# Nanobody changes at the surface of a CENP-V/GFA domain

An arginine standing beside a patch of leucines was the most distinctive residue of this site on the target, a CENP-V/GFA domain-containing protein from Gammaproteobacteria. All structures and outcomes here were computed, and only experiments could confirm them.

Target sequence: MADEIHGGCRCGGIRYKTTPTPIYQLLCYCTDCQTIGGSANYAAYGVPIETIILTKGKPHTFSIKADSGRTNSRRFCTDCGTQVWAQIDELGLASVNAFSLDDSTHFQPDSNHCSENAPDWARVDNELNERPRTAKTSH

Starting nanobody: QVQLQESGGGLVQAGGSLRLSCVASGRISSRIVFVWFRQAPGKERKFVAAIYRDNSDPAESVKGRFTISRDNAKNTVHLQMNSLKPEDTAVYYCHSYDFSDGDDYWGKGTQVTVSS

Numbering ran sequentially along each chain, and residues below belong to the binder unless labelled as the target's. Initially, Asp104 formed a salt bridge with target Arg70, while Phe37, His95 and Tyr97 gathered around target Leu91. CDR2 covered target Ile23, and Phe99 lay against target Tyr24 and Leu26. Each mutant was built from and compared with the template, the best design up to that point.

## S30F+D104G

S30F+D104G ranked lower than the starting design. Ser30 in CDR1 had hydrogen-bonded to the backbone of target Arg131, and Asp104 in CDR3 had paired with target Arg70. Neither new side chain could make those bonds, but the mutant could not be placed reliably, leaving the cause open.

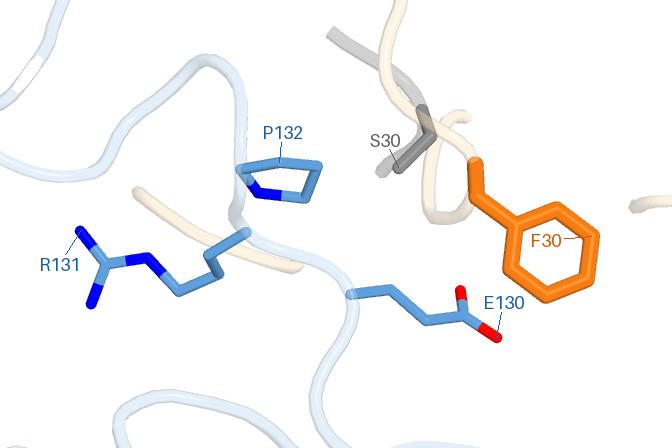
S30F is shown near target Arg131, with the old side chain gray, the new one orange and target residues blue. Here and below, any dashes link polar atoms that lie close in one sampled model; the text follows the consensus of the predictions, so the two can differ.

## V33L+Y97F+S100D

With V33L+Y97F+S100D, predicted affinity increased, and the mutant became the template. Phe97 in CDR3 kept the packing against target Arg70 and Leu91, suggesting that the hydroxyl was unnecessary. Leu33 only grazed target Ile23 and Leu93, and position 100 traded a marginal contact with target His113 for one with target Arg133. These contacts did not clearly explain the gain.

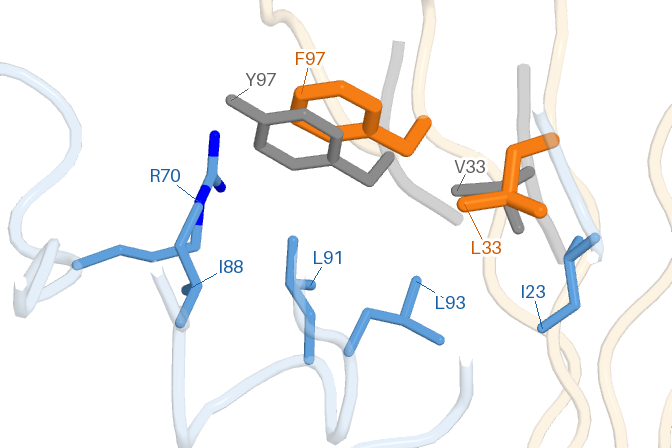
Y97F and V33L are shown with target Ile23, Arg70, Leu91 and Leu93.

## R31I+F97V

The modelled interface deteriorated sharply with R31I+F97V. Ile31 in CDR1 touched target Asn129 but lacked arginine's hydrogen bond to the backbone of target Asn112. Val97 retained target Leu91 and lost target Arg70, plausibly through shorter reach. The binder also shifted, and Asp57 lost its bond to target Thr21.

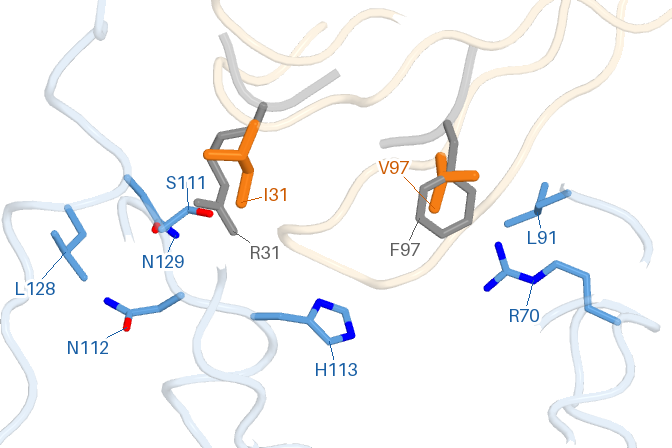
R31I+F97V is shown with target Arg70, Leu91, Asn112 and Asn129.

## R27F+N55I+D104E

R27F+N55I+D104E was expected to be a much weaker binder, and its orientation was uncertain. Arg27 had made no consistent contact, Asn55 had rested on target Ile23, and Asp104 had paired with target Arg70. Keeping a negative charge at 104 was not enough to preserve the modelled complex.

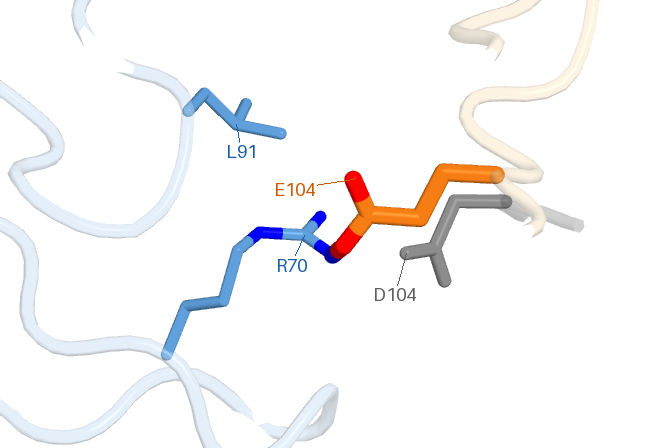
D104E is shown beside target Arg70 and Leu91.

## D57N+P58V+D98S

D57N+P58V+D98S ranked far higher and was carried forward. In CDR2, Asn57 kept aspartate's contacts and added a hydrogen bond to the backbone of target Thr21, probably because an amide can donate a bond where a carboxylate cannot. Val58 brushed target Pro48 and Glu50, while position 98 still had no stable partner. Elsewhere, Arg31 reached the backbone of target Leu128 and Phe47 met target Leu93, although Gly102 lost its bond to target Arg70. No single change could be credited.

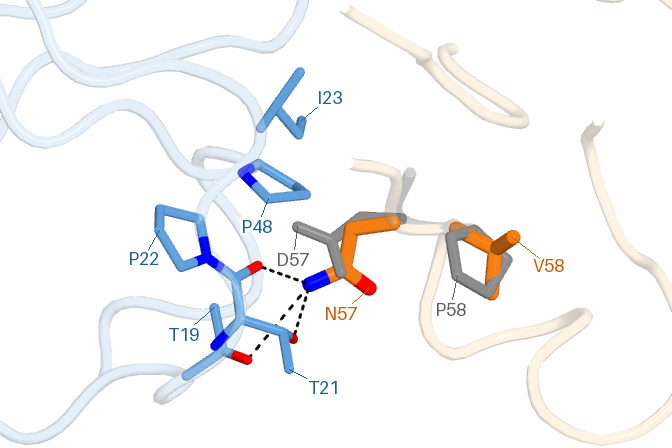
D57N and P58V are shown with target Thr21, Ile23 and Pro48.

## N55L+N57L+F99V

Predicted affinity decreased greatly with N55L+N57L+F99V, and the binder sat differently. Leu55 moved from target Ile23 to target Pro48. Leu57, whose side chain cannot hydrogen-bond, left target Thr21 for target Glu50 and Thr51, while Val99 in CDR3 kept target Tyr24 but lost target Leu26. Removing both polar anchors and a ring may have let the loops settle elsewhere.

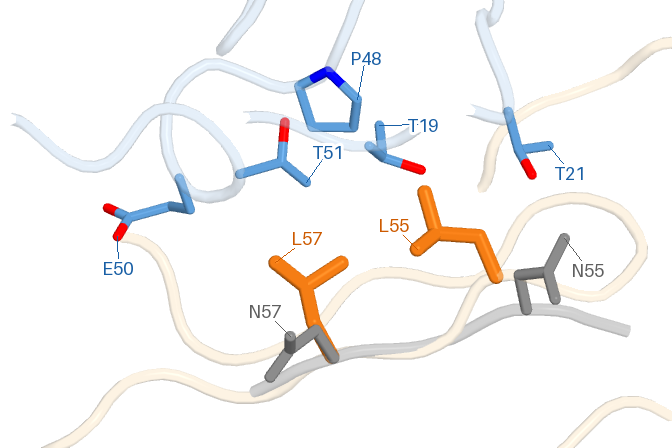
N57L and N55L are shown near target Pro48, Glu50 and Thr51, with the old binder laid onto the new pose.

## S29I+F99K+D104E

S29I+F99K+D104E ranked far lower, with no dependable model of the complex. Ser29 had only skimmed target Pro132, whereas Phe99 had covered target Tyr24 and Leu26. A charged lysine probably suited that hydrophobic patch poorly, though lengthening the acidic partner of target Arg70 may also have mattered.

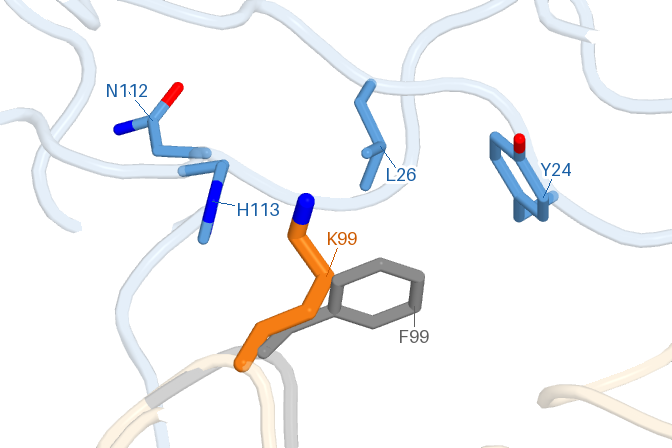
F99K is shown by target Tyr24, Leu26 and His113, with the mutant laid onto the template's pose.

## A50G+Y52R+N57L

The modelled interface deteriorated with A50G+Y52R+N57L, all in CDR2. Arg52 gained a salt bridge to target Asp110 and kept target Tyr24 and Ser111, but positions 50 and 52 both stopped packing against target Ile23. Leu57 lost the hydrogen bonds to target Thr21. The new charge pair apparently did not offset these losses.

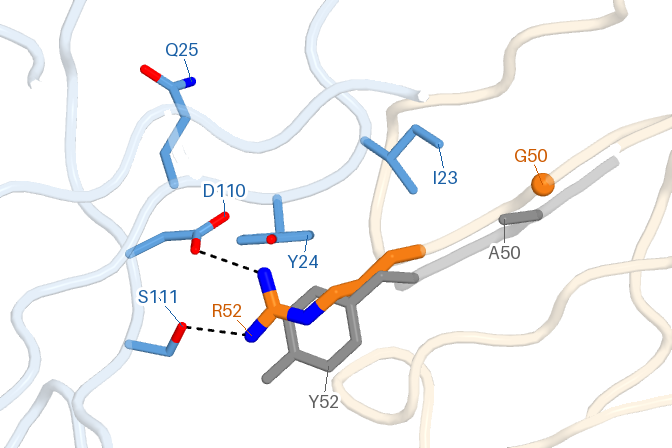
Y52R and A50G are shown with target Ile23, Tyr24, Asp110 and Ser111.

## N55G+D104G

N55G+D104G was expected to be a stronger binder and became the template. Gly55 gave up most contact with target Ile23, and Gly104 surrendered the salt bridge to target Arg70. Meanwhile Arg31 engaged target His113 and Leu33 settled against target Leu93, though some hydrogen bonds elsewhere disappeared. The local losses did not explain the gain; glycine's flexibility may have helped neighbouring residues fit.

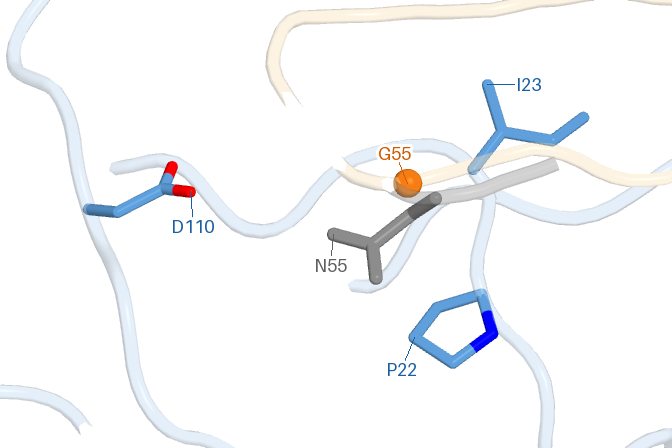
N55G is shown near target Pro22, Ile23 and Asp110.

## L33I+Y52E+D100G

For L33I+Y52E+D100G, predicted affinity decreased. Ile33 exchanged target Leu93 for target Tyr24. Glu52 lost tyrosine's hydrogen bonds to target Ser111 and His113 and brought a probably repulsive charge near target Asp110, which Arg53 no longer held. Gly100 lacked the bonds that Asp100 had by then formed with target His113 and the backbone of target Cys114.

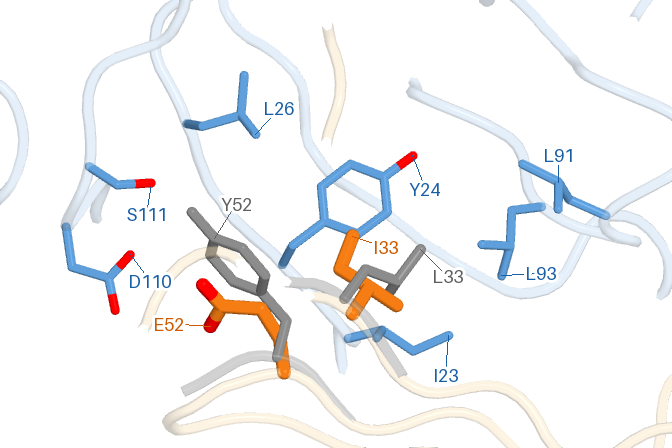
Y52E and L33I are shown with target Tyr24, Leu93, Asp110 and Ser111.

## Y52K+F99L

Y52K+F99L ranked far below the template and had no well-defined placement. Both original rings had pressed against target Tyr24, and both had contacted target His113. Lysine and leucine presumably could not reproduce those broad, flat surfaces.

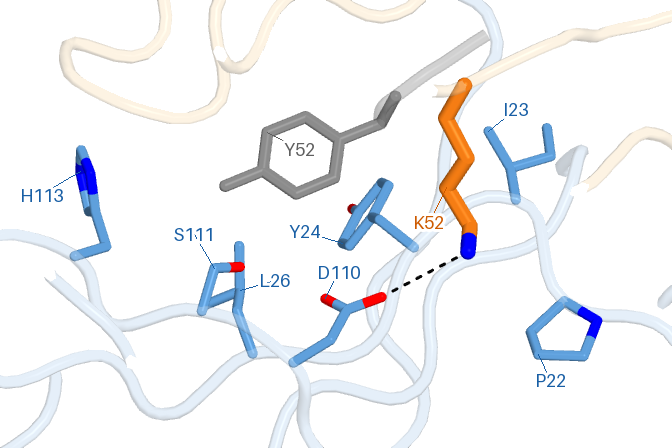
Y52K is shown among target Ile23, Tyr24, Ser111 and His113.

## I51V+G55I

A large decrease in predicted affinity followed I51V+G55I. Both CDR2 positions had made only glancing contact with target Ile23, and the mutant's arrangement was unresolved, so contacts offered little explanation. A bulky, branched residue at 55 may have restricted the loop.

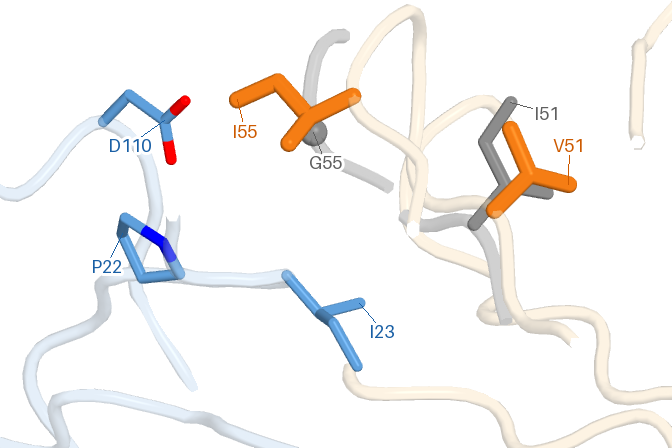
G55I and I51V are shown near target Pro22, Ile23 and Asp110.

## Y52M+G55I

Y52M+G55I was expected to bind much more weakly, and no credible docking emerged. Methionine remained hydrophobic but lacked the hydroxyl suited to bonding with target Ser111 and His113. Its effect could not be separated from that of Ile55, which again replaced the glycine beside target Pro22.

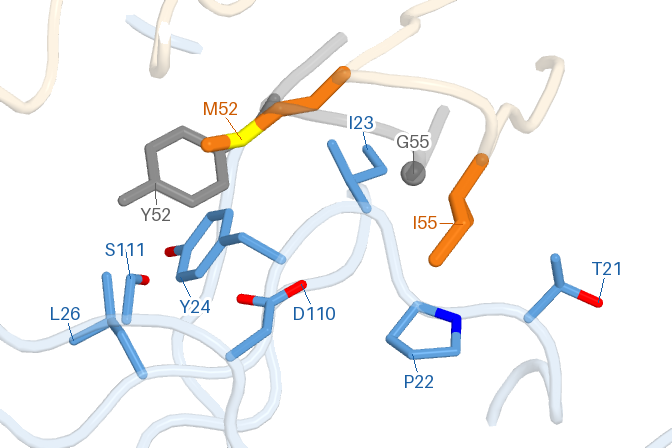
Y52M+G55I is shown with target Pro22, Ile23, Tyr24 and Ser111.

## R31L+R53E+F97Y

R31L+R53E+F97Y ranked much lower, with an uncertain binding geometry. Arg31 had bonded to target Asn112 and His113, and Arg53 to the backbone of target Asp110. Glutamate at 53 might have complemented nearby target Arg133, but could also have repelled that aspartate. Tyr97 restored a hydroxyl to the ring that had faced target Arg70 and Leu91.

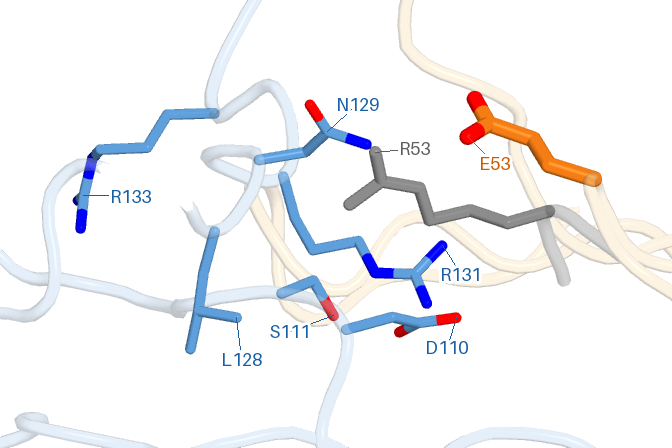
R53E is shown with target Asp110, Arg131 and Arg133.

## N57D+F97Y+D100S

Predicted affinity fell steeply with N57D+F97Y+D100S, which restored three starting residues. No reliable complex was obtained. Likely losses included the bonds from Asn57 to the backbone of target Thr21 and from Asp100 to target His113 and Cys114; either ring at 97 had previously made the same contacts.

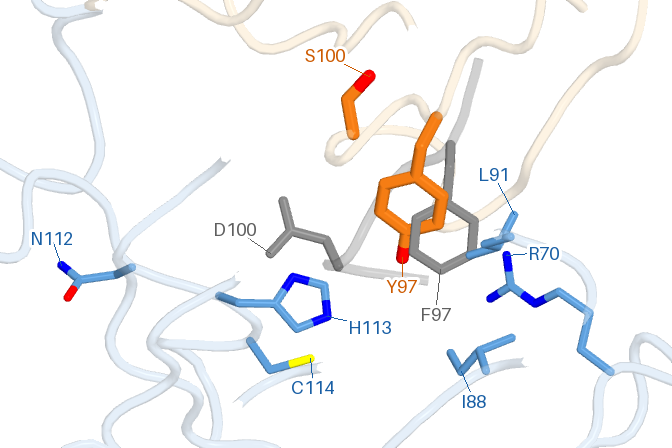
F97Y and D100S are shown with target Arg70, Leu91, His113 and Cys114.

## Y52A+G55K

Y52A+G55K was predicted to be a far weaker binder and could not be positioned with confidence. Alanine removed the ring that had spanned target Ile23, Tyr24 and Ser111, probably leaving a gap. Lysine added bulk and charge where glycine had just reached target Pro22.

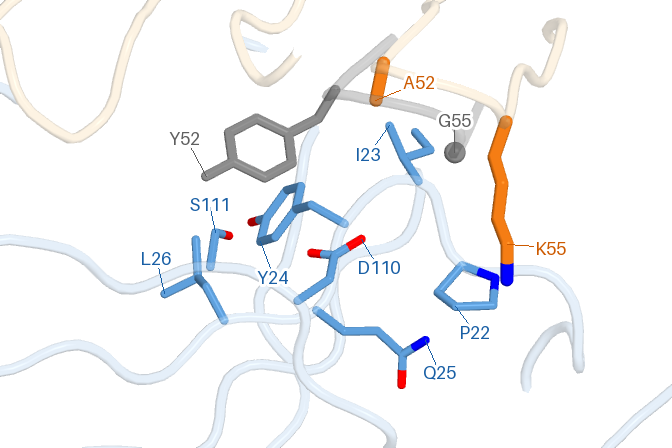
Y52A+G55K is shown near target Pro22, Ile23, Tyr24 and Ser111.

## Y52W+N57P

With Y52W+N57P, the modelled interface deteriorated greatly. Trp52 still lay against target Ile23 and Tyr24 but lost tyrosine's hydrogen bonds, and Pro57 lost target Thr21 and Pro48. The binder shifted, with Arg31 leaving target His113 and Asn129. Aromatic packing alone seemed insufficient to hold the arrangement.

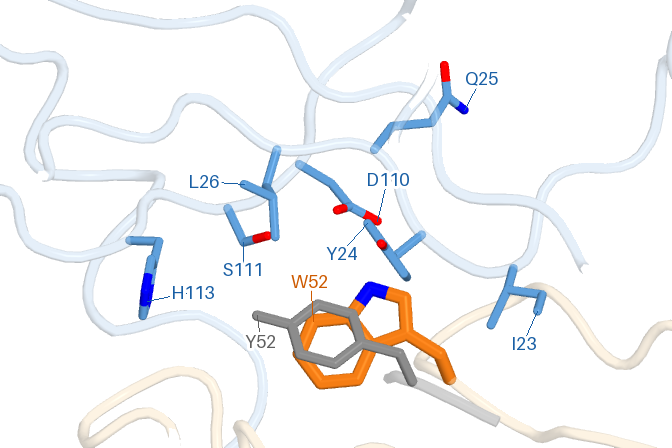
Y52W is shown with target Ile23, Tyr24, Ser111 and His113.

## V33L+N55G+D57N+P58V+Y97F+D98S+S100D+D104G

The best design combined V33L+Y97F+S100D, D57N+P58V+D98S and N55G+D104G. It ranked far higher than the start and had a confidently predicted interface.

Its sequence: QVQLQESGGGLVQAGGSLRLSCVASGRISSRILFVWFRQAPGKERKFVAAIYRDGSNVAESVKGRFTISRDNAKNTVHLQMNSLKPEDTAVYYCHSFSFDDGDGYWGKGTQVTVSS

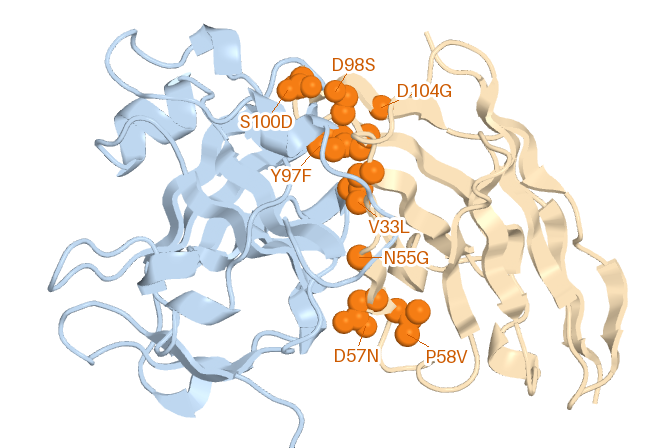
The whole complex is shown with the target pale blue, the binder pale orange and side chains differing from the start as orange spheres.

## What the predictions favored

Because changes always came in groups, preferences at single positions remained inferences. The predictions favored an aromatic core: Tyr52 against target Ile23 and Tyr24, Phe99 against target Tyr24 and Leu26, and Phe97 against target Arg70 and Leu91. Leu33 and the framework residues Phe37 and Phe47 extended this cover over target Leu91 and Leu93.

Around that core, they favored side chains able to hydrogen-bond: Asn57 to the backbone of target Thr21, and Arg31, Tyr52, Arg53 and Asp100 to the target stretch from Asp110 to Cys114. Tyrosine at 52 supplied both packing and bonding, and every mutant replacing it ranked lower. Glycines at 55 and 104 were favored together, so the original salt bridge was dispensable in that setting.

The predictions argued against isoleucine, leucine or lysine at 55, losing the amide at 57, removing the rings at 97 or 99, aliphatic residues at 31, and acidic residues at 52 or 53 near target Asp110.